A site made of leucine and isoleucine side chains, interspersed with polar groups and backbone, poses a double chemical problem: a binder has to cover nonpolar surface without stranding hydrogen-bonding groups away from water. Here the site belongs to the receptor-like protein kinase At3g47110 from Malvaceae, possibly represented by a single domain, and the binder is a 75-residue miniprotein. Nothing is assayed; all structures and effects on binding are model predictions.

Target: MTLRNLTTDQSTLLEFKDQILDSHNVFASNWSITSSVCHWVGISCSARHGRVSVLDLSHMGLEGTIAPHLGNLSFLVSLNLSGNNFHGYLPKELAKLRRLKLLDQSYNAFDGDIPLWFGALHKIKYLILSNNNFTGTIPLTLANMSNLETLDLGAQFGSRKNSIRDR

Starting binder: MSEEEEKKEKKKKAAVSLIRKGIKIVREKGYSFTFERKPDNVTVTLKRKDGDSEETIILKYDLEKDELDVFEIKK

The two are predicted to dock like this:
């Protein structure tokens, strides 16, 4: 069961990789089925569960979208994809990451509305989305994230639905 | 209830209230939004550009004094 669950983490990360253009070859060739997922670039596993707990591919010049399969990393505590060229919407399947404490997607090209499903991330302490193309109103449900230590929605909001013109 | 548990619960309630106040201001006036929880306070910072100037509103709740401070800065 435990080995099968880490195999699920591996297949999830390979699906995630398939949505990414790694022009500088900084991580993708390292992510091989011939090596332990816990030794992959950007990956750390929890000592207690032996499951993927950290995914950090920040500042690697990556392009692409976030595969919905990433929501299957049920032990993920920290997701940091900041400082890349990711685009598109944050998939709603990320709401399944019940252990997530850090989500940093800052300095990318994500768009769409600020997701309402962020309110389902009850453990989150750091939610950092600055310097993207998010639009729409800021949901009041974000106030219910009682473990927040930092919420940063700066630098892209106020151009449309956060402006006086969107009243 | 211990003093530590009481202070933790008070900080959570203050954070919820402050984030709600900040979001309502953003919806009315079109600001960017940041929130930060620190050991002794919770803070919401709202910024917008108005032409060549920048307006900043800081909502800071001091947990030791049980006081809400509002700072308005134009640059």
């Amino acid at each position: 069961m435990t080995l099968r669950n880490l195999t699920t983490d591996q297949s999830t990360l390979l699906e995630f990789k398939d949505q990414i253009l790694d022009s500088h070859n900084v991580f993708a060739s390292n992510w091989s089925i011939t090596s332990s997922v816990c030794h992959w670039v950007g990956i750390s596993c929890s000592a207690r569960h032996g499951r993927v707990s950290v995914l950090d591919l920040s500042h690697m010049g990556l392009e692409g979208t976030i595969a919905p399969h990433l929501g299957n990393l049920s032990f993920l505590v920290s997701l940091n994809l900041s400082g890349n060229n990711f685009h598109g919407y944050l998939p709603k399947e990320l709401a399944k990451l019940r252990r997530l404490k850090l989500l940093d997607q800052s300095y990318n090209a994500f768009d769409g509305d600020i997701p309402l499903w962020f309110g389902a991330l009850h453990k989150i302490k750091y939610l950092i989305l600055s310097n993207n193309n998010f639009t729409g109103t800021i949901p009041l449900t974000l106030a219910n994230m009682s473990n927040l230590e930092t919420l940063d929605l700066g630098a892209q909001f106020g151009s449309r639905k956060n402006s006086i013109r969107d009243r | 209830m211990s003093e530590e548990e009481e202070k933790k619960e008070k900080k959570k309630k203050a954070a919820v209230s402050l984030i709600r106040k900040g979001i309502k201001i953003v919806r009315e006036k079109g600001y960017s939004f940041t929130f930060e929880r620190k050991p002794d306070n919770v803070t919401v910072t709202l910024k917008r550009k108005d032409g060549d100037s920048e307006e900043t509103i800081i909502l800071k709740y001091d947990l030791e004094k049980d006081e809400l401070d509002v700072f308005e800065i134009k640059k």

Residues numbered above 75 below are the target's, and the rest are the binder's. The binder's first helix rests against Ile138, Leu140 and Ala143, while its first strand forms backbone hydrogen bonds with Glu149, Leu151 and Leu153. Each candidate is built from and compared with the template, the best design so far.

The first candidate carries K12R and R20Y in the helix, where Lys12 grazes Ser146 and Asn147 and Arg20 rests on Ala143. As a result of these substitutions, predicted affinity is lost. The candidate cannot be placed reliably, so its contacts offer no explanation.

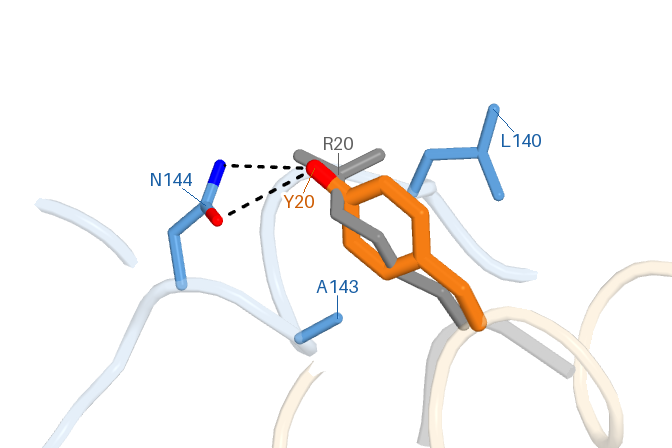
R20Y near target Leu140, Ala143 and Asn144, with the old side chain gray, the new one orange and target residues blue. Throughout, dashed lines are the polar contacts of just the one model drawn; the discussion ignores those that don't recur across predictions.

The next combines I19L, I23L and R37K. Ile19 touches Ala143, Ile23 touches Ile138 and Leu140, and Arg37 bonds to the backbone of Ser146, Leu148 and Glu149. Predicted engagement with the target intensifies, and this becomes the template. Leu19 keeps Ala143, Leu23 adds Leu142 and Ala143, and Lys37 trades the Ser146 and Leu148 bonds for a salt bridge with Glu149. Wider nonpolar coverage and charge pairing may together outweigh Arg27's lost bond to Ile138.

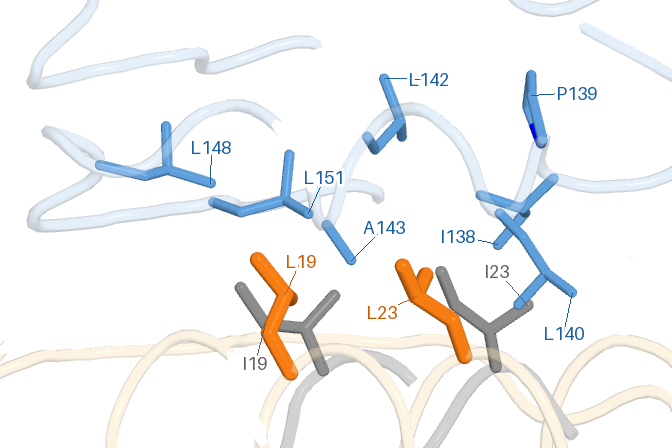
I23L and I19L with target Ile138, Leu140, Leu142 and Ala143.

L19F and V26A alter helix residues that contact Ala143 and Ile138, respectively. The computed outcome is positive for binding, and both are carried forward. Phe19 spreads across Leu142, Ala143, Leu148 and Leu151, while Ala26 only skims Ile138. Arg27 regains its bond and Thr34 bonds to Asp152. The ring plausibly fills nonpolar space, although neither substitution is tested alone.

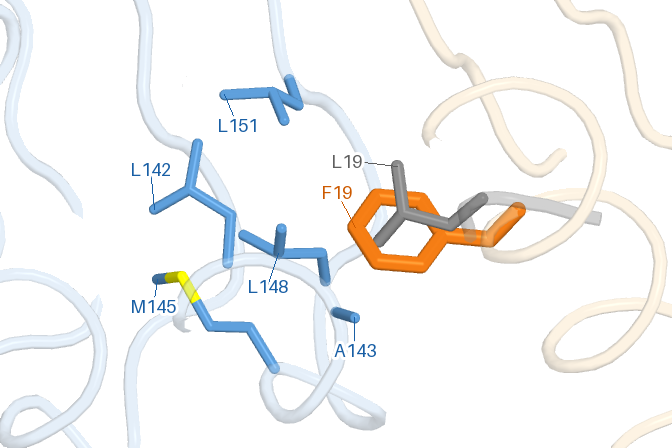
L19F with target Leu142, Ala143, Leu148 and Leu151.

R20Y returns with F33A and E36R. Arg20 now bonds to the Ala143 backbone, Phe33 lies against Leu151, and Glu36 brushes Glu149 and Thr150. Benchmarked against the template, the candidate ranks far lower for predicted binding. No dependable arrangement emerges; losing either the arginine's bond or the ring's bulk could contribute.

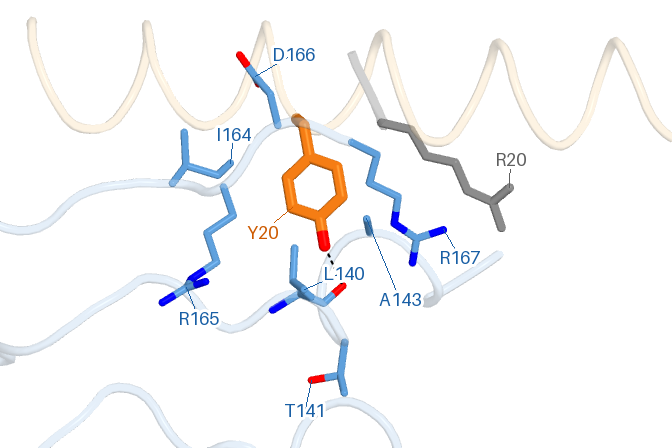
R20Y with target Leu140, Thr141 and Ala143.

Another candidate joins A26F, R27H and K37Q. Ala26 skims Ile138, Arg27 bonds to Ile138 and touches Leu140, and Lys37 lies along Glu149. Against the template it roughly ties on predicted binding and is not adopted. The binder repositions: Phe26 reaches Ile138, His27 retains only faint contact with Asn162, and Gln37 bonds to the Met145 and Leu148 backbone. Gains and losses may cancel.

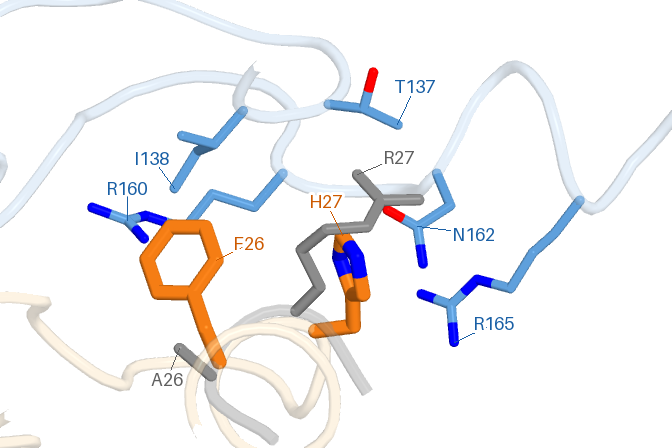
R27H and A26F near target Thr137, Ile138 and Asn162, with the old binder overlaid on the new pose.

R20L alone replaces the arginine bonded to the Ala143 backbone. It makes predicted binding much weaker. Leu20 touches Leu148 but cannot donate a side-chain hydrogen bond, and Phe35 and Lys37 lose their packing against Glu149. This position appears to suit a long, polar side chain better than a hydrocarbon.

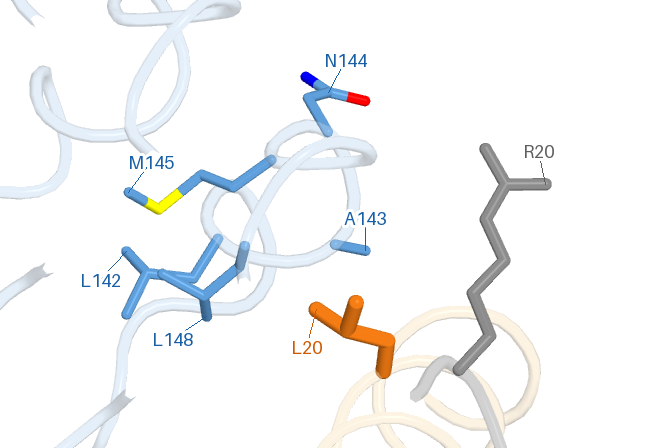
R20L with target Ala143 and Leu148.

R27F and K37A replace the residues contacting Ile138 and Leu140 at one end of the site and Glu149 at the other. As a result, predicted affinity drops sharply. The binding mode is uncertain, but removing charged, hydrogen-bonding side chains from both ends is a possible cause.

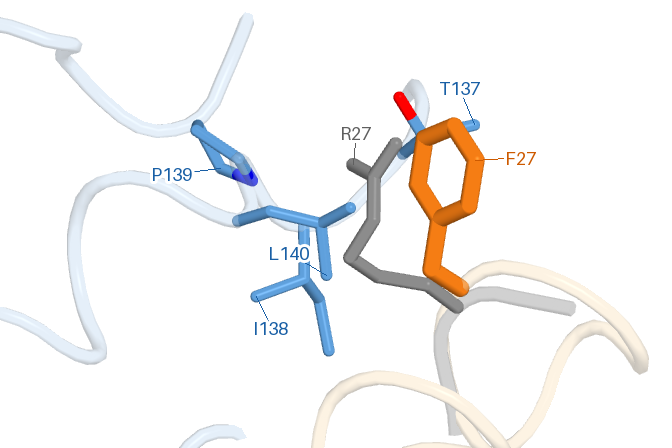
R27F with target Thr137, Ile138 and Leu140.

R27L and F33L replace the arginine bonded to Ile138 and the ring against Leu151. Predicted engagement fades greatly. In a shifted arrangement, Leu27 touches Thr137 without a hydrogen bond, while Leu33 preserves the Leu151 contact and the backbone bond to Leu153. Lost polarity at 27 or lost bulk at 33 could be responsible.

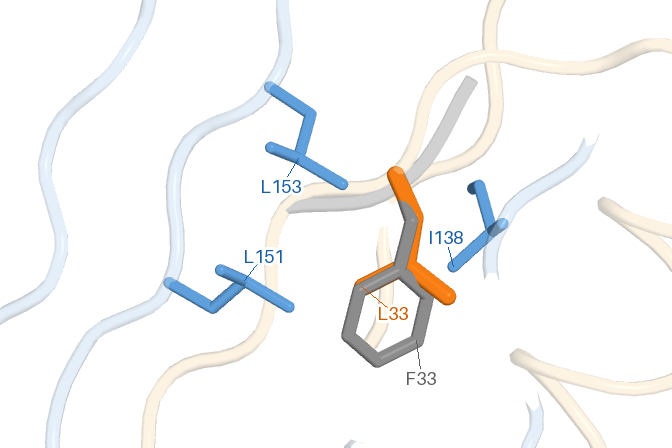
F33L with target Ile138, Leu151 and Leu153.

F33R changes only the strand residue that touches Leu151 and pairs with Leu153. The computed outcome is strongly negative for binding. The model finds no convincing placement, plausibly because a charged group is costly to bury among these leucines.

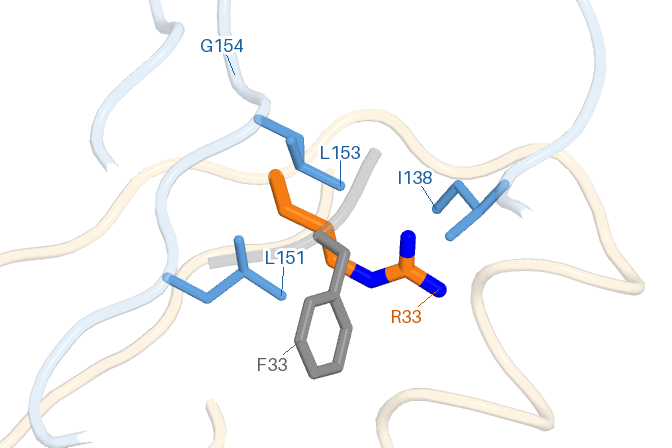
F33R overlaid on the earlier pose, with target Ile138, Leu151 and Leu153.

R27K alone replaces the arginine contacting Ile138 and Leu140. The candidate ranks higher for predicted binding and becomes the template. Lys27 merely grazes Phe157 and Gly158, but the binder shifts so that Phe19 gains Ile138 and Leu140 while releasing Leu148, and Lys12 reaches Asn144. The benefit seems to come from this reseating, and Arg27's hydrogen bond is evidently dispensable.

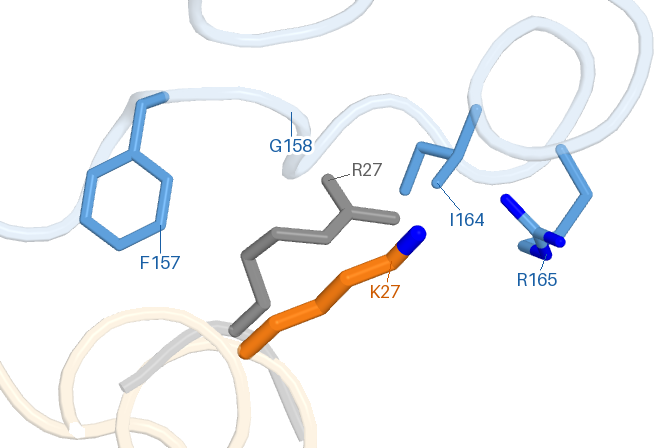
R27K near target Phe157 and Gly158, with the old binder overlaid on the new pose.

V16R, R20N and Y31R follow. Val16 lightly contacts Leu140, Ala143 and Asn144, Arg20 now rests on Leu140, and Tyr31, in a loop, brushes Gly154, Ala155 and Phe157. Against the template, the candidate loses heavily on predicted binding. Arg16 bonds to Asn144, but Asn20 nearly leaves Leu140 and Arg31 only skims Ala155 and Gln156. The new bond may not repay weaker packing, including Leu23's departure from Phe157.

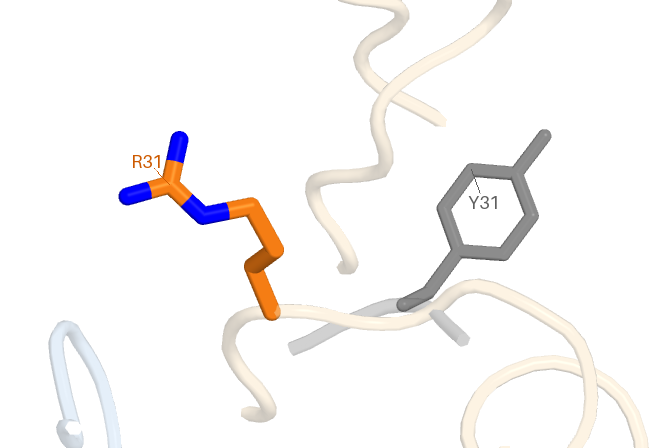
Y31R, with the old binder overlaid on the new pose and no target residue near enough to draw.

K12R accompanies F33Y and F35M. Lys12 touches Asn144, Phe33 contacts Leu153 and Phe157, and Phe35 covers Ala143, Leu148 and Leu151. The set makes predicted binding much weaker. No reliable complex results, though an added hydroxyl and a lost ring could each disturb the strand's nonpolar face.

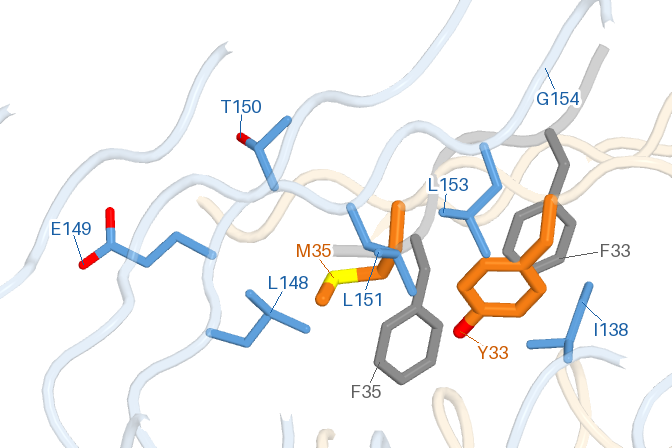
F35M and F33Y with target Leu148, Leu151 and Leu153.

S32Q, F35M and K37Q all lie in the strand. Ser32 touches Gly154 and Ala155, Phe35 covers Ala143, Leu148 and Leu151, and Lys37 bonds to the Ala143, Met145 and Glu149 backbone. As a result of the substitutions, much predicted affinity is lost. Gln32 keeps its neighbors, Met35 relinquishes Leu148, and Gln37 exchanges the Ala143 and Met145 bonds for Leu148. Since K37Q appeared in an earlier tie, the missing ring is a reasonable but unproven suspect.

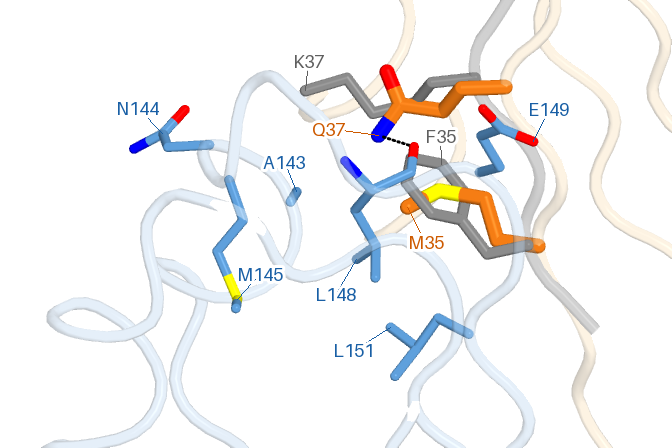
F35M and K37Q with target Ala143, Met145, Leu148 and Leu151.

K12Q, F19I and K27N alter the helix. Lys12 touches Asn144, Phe19 spans Ile138, Leu140, Leu142, Ala143 and Leu151, and Lys27 grazes Phe157 and Gly158. Predicted engagement intensifies, giving a new template. The binder moves again, with Gln12 bonding to the Ser146 backbone and Asn27 to that of Ile138. Ile19 keeps only Ala143, but Leu23 and Lys24 take up Leu140. Amide anchors at both ends of the helix may compensate for the smaller residue between them.

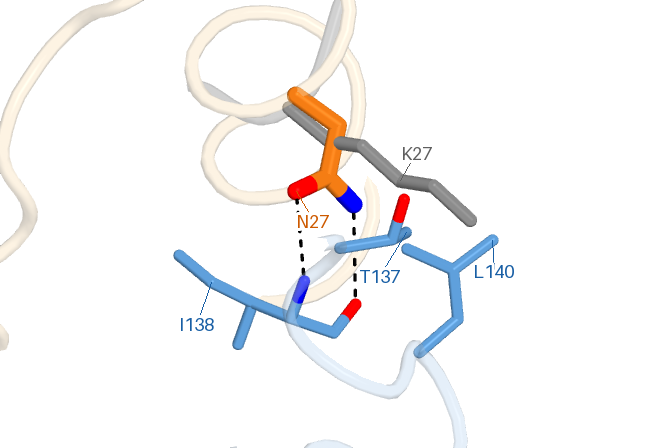
K27N with target Thr137, Ile138 and Leu140, the old binder overlaid on the new pose.

E28L, K29W and F33I replace a glutamate brushing Ser163, a lysine without steady target contact, and the ring against Leu151. The computed outcome is strongly negative for binding. Leu28 reaches Ile164, Trp29 finds no lasting partner, and Ile33 contacts Leu153 instead of Leu151. Gln12 and Leu23 also lose packing against Ser146 and Ile138, suggesting that the added hydrophobicity is poorly placed.

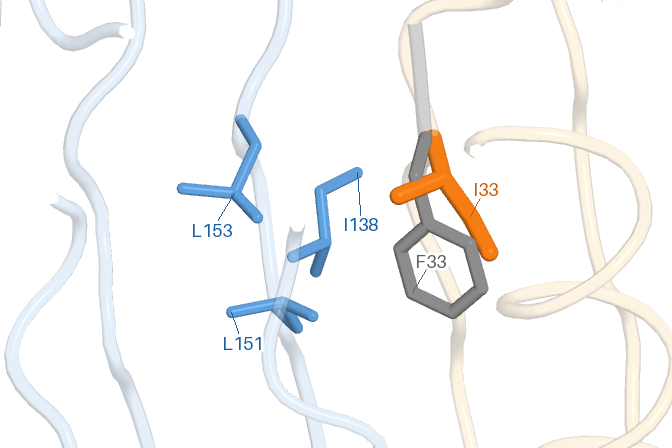
F33I with target Ile138, Leu151 and Leu153.

R20L and S32A change an arginine now only brushing Leu140 and Ala143 and a serine touching Gly154. The candidate ranks far below the template for predicted binding. Leu20 meets Ala143 and Ala32 keeps Gly154, while the binder shifts and Gln12 loses packing against Ser146. The result echoes R20L alone, but direct contacts do not explain why so lightly engaged an arginine would matter.

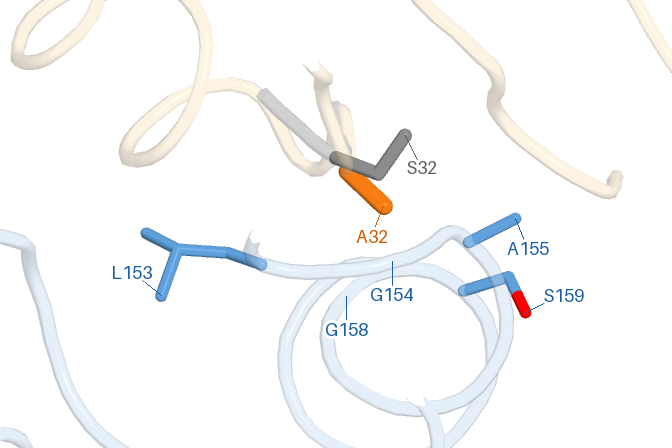
S32A with target Leu153, Gly154 and Ala155.

The best design is the K12Q, F19I, K27N candidate. It differs from the start by K12Q, I23L, V26A, R27N and R37K, with position 19 back at isoleucine. Its predicted binding is far better than the starting binder's, and its interface is modelled with confidence.

Final binder: MSEEEEKKEKKQKAAVSLIRKGLKIANEKGYSFTFEKKPDNVTVTLKRKDGDSEETIILKYDLEKDELDVFEIKK

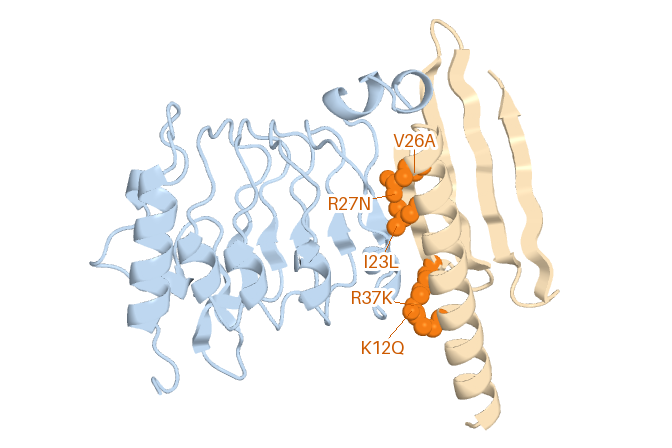
The final complex, with the target pale blue, the binder pale orange and side chains differing from the start as orange spheres.

For this target, the predictions favor a binder strand paired with the backbone of Glu149, Leu151 and Leu153, carrying phenylalanines at 33 and 35 against Leu151 and Leu148 and a lysine at 37 beside Glu149. On the helix, they favor nonpolar residues at 19 and 23 over Ala143, Ile138 and Leu140, flanked by amides at 12 and 27 that bond to the Ser146 and Ile138 backbone. Most of these preferences rest on combined substitutions. They argue against charge at 33 and against replacing Arg20 with leucine, each tested alone. More tentatively, they disfavor any other replacement tried for Arg20, Phe33 or Phe35, and hydrophobic residues at 27.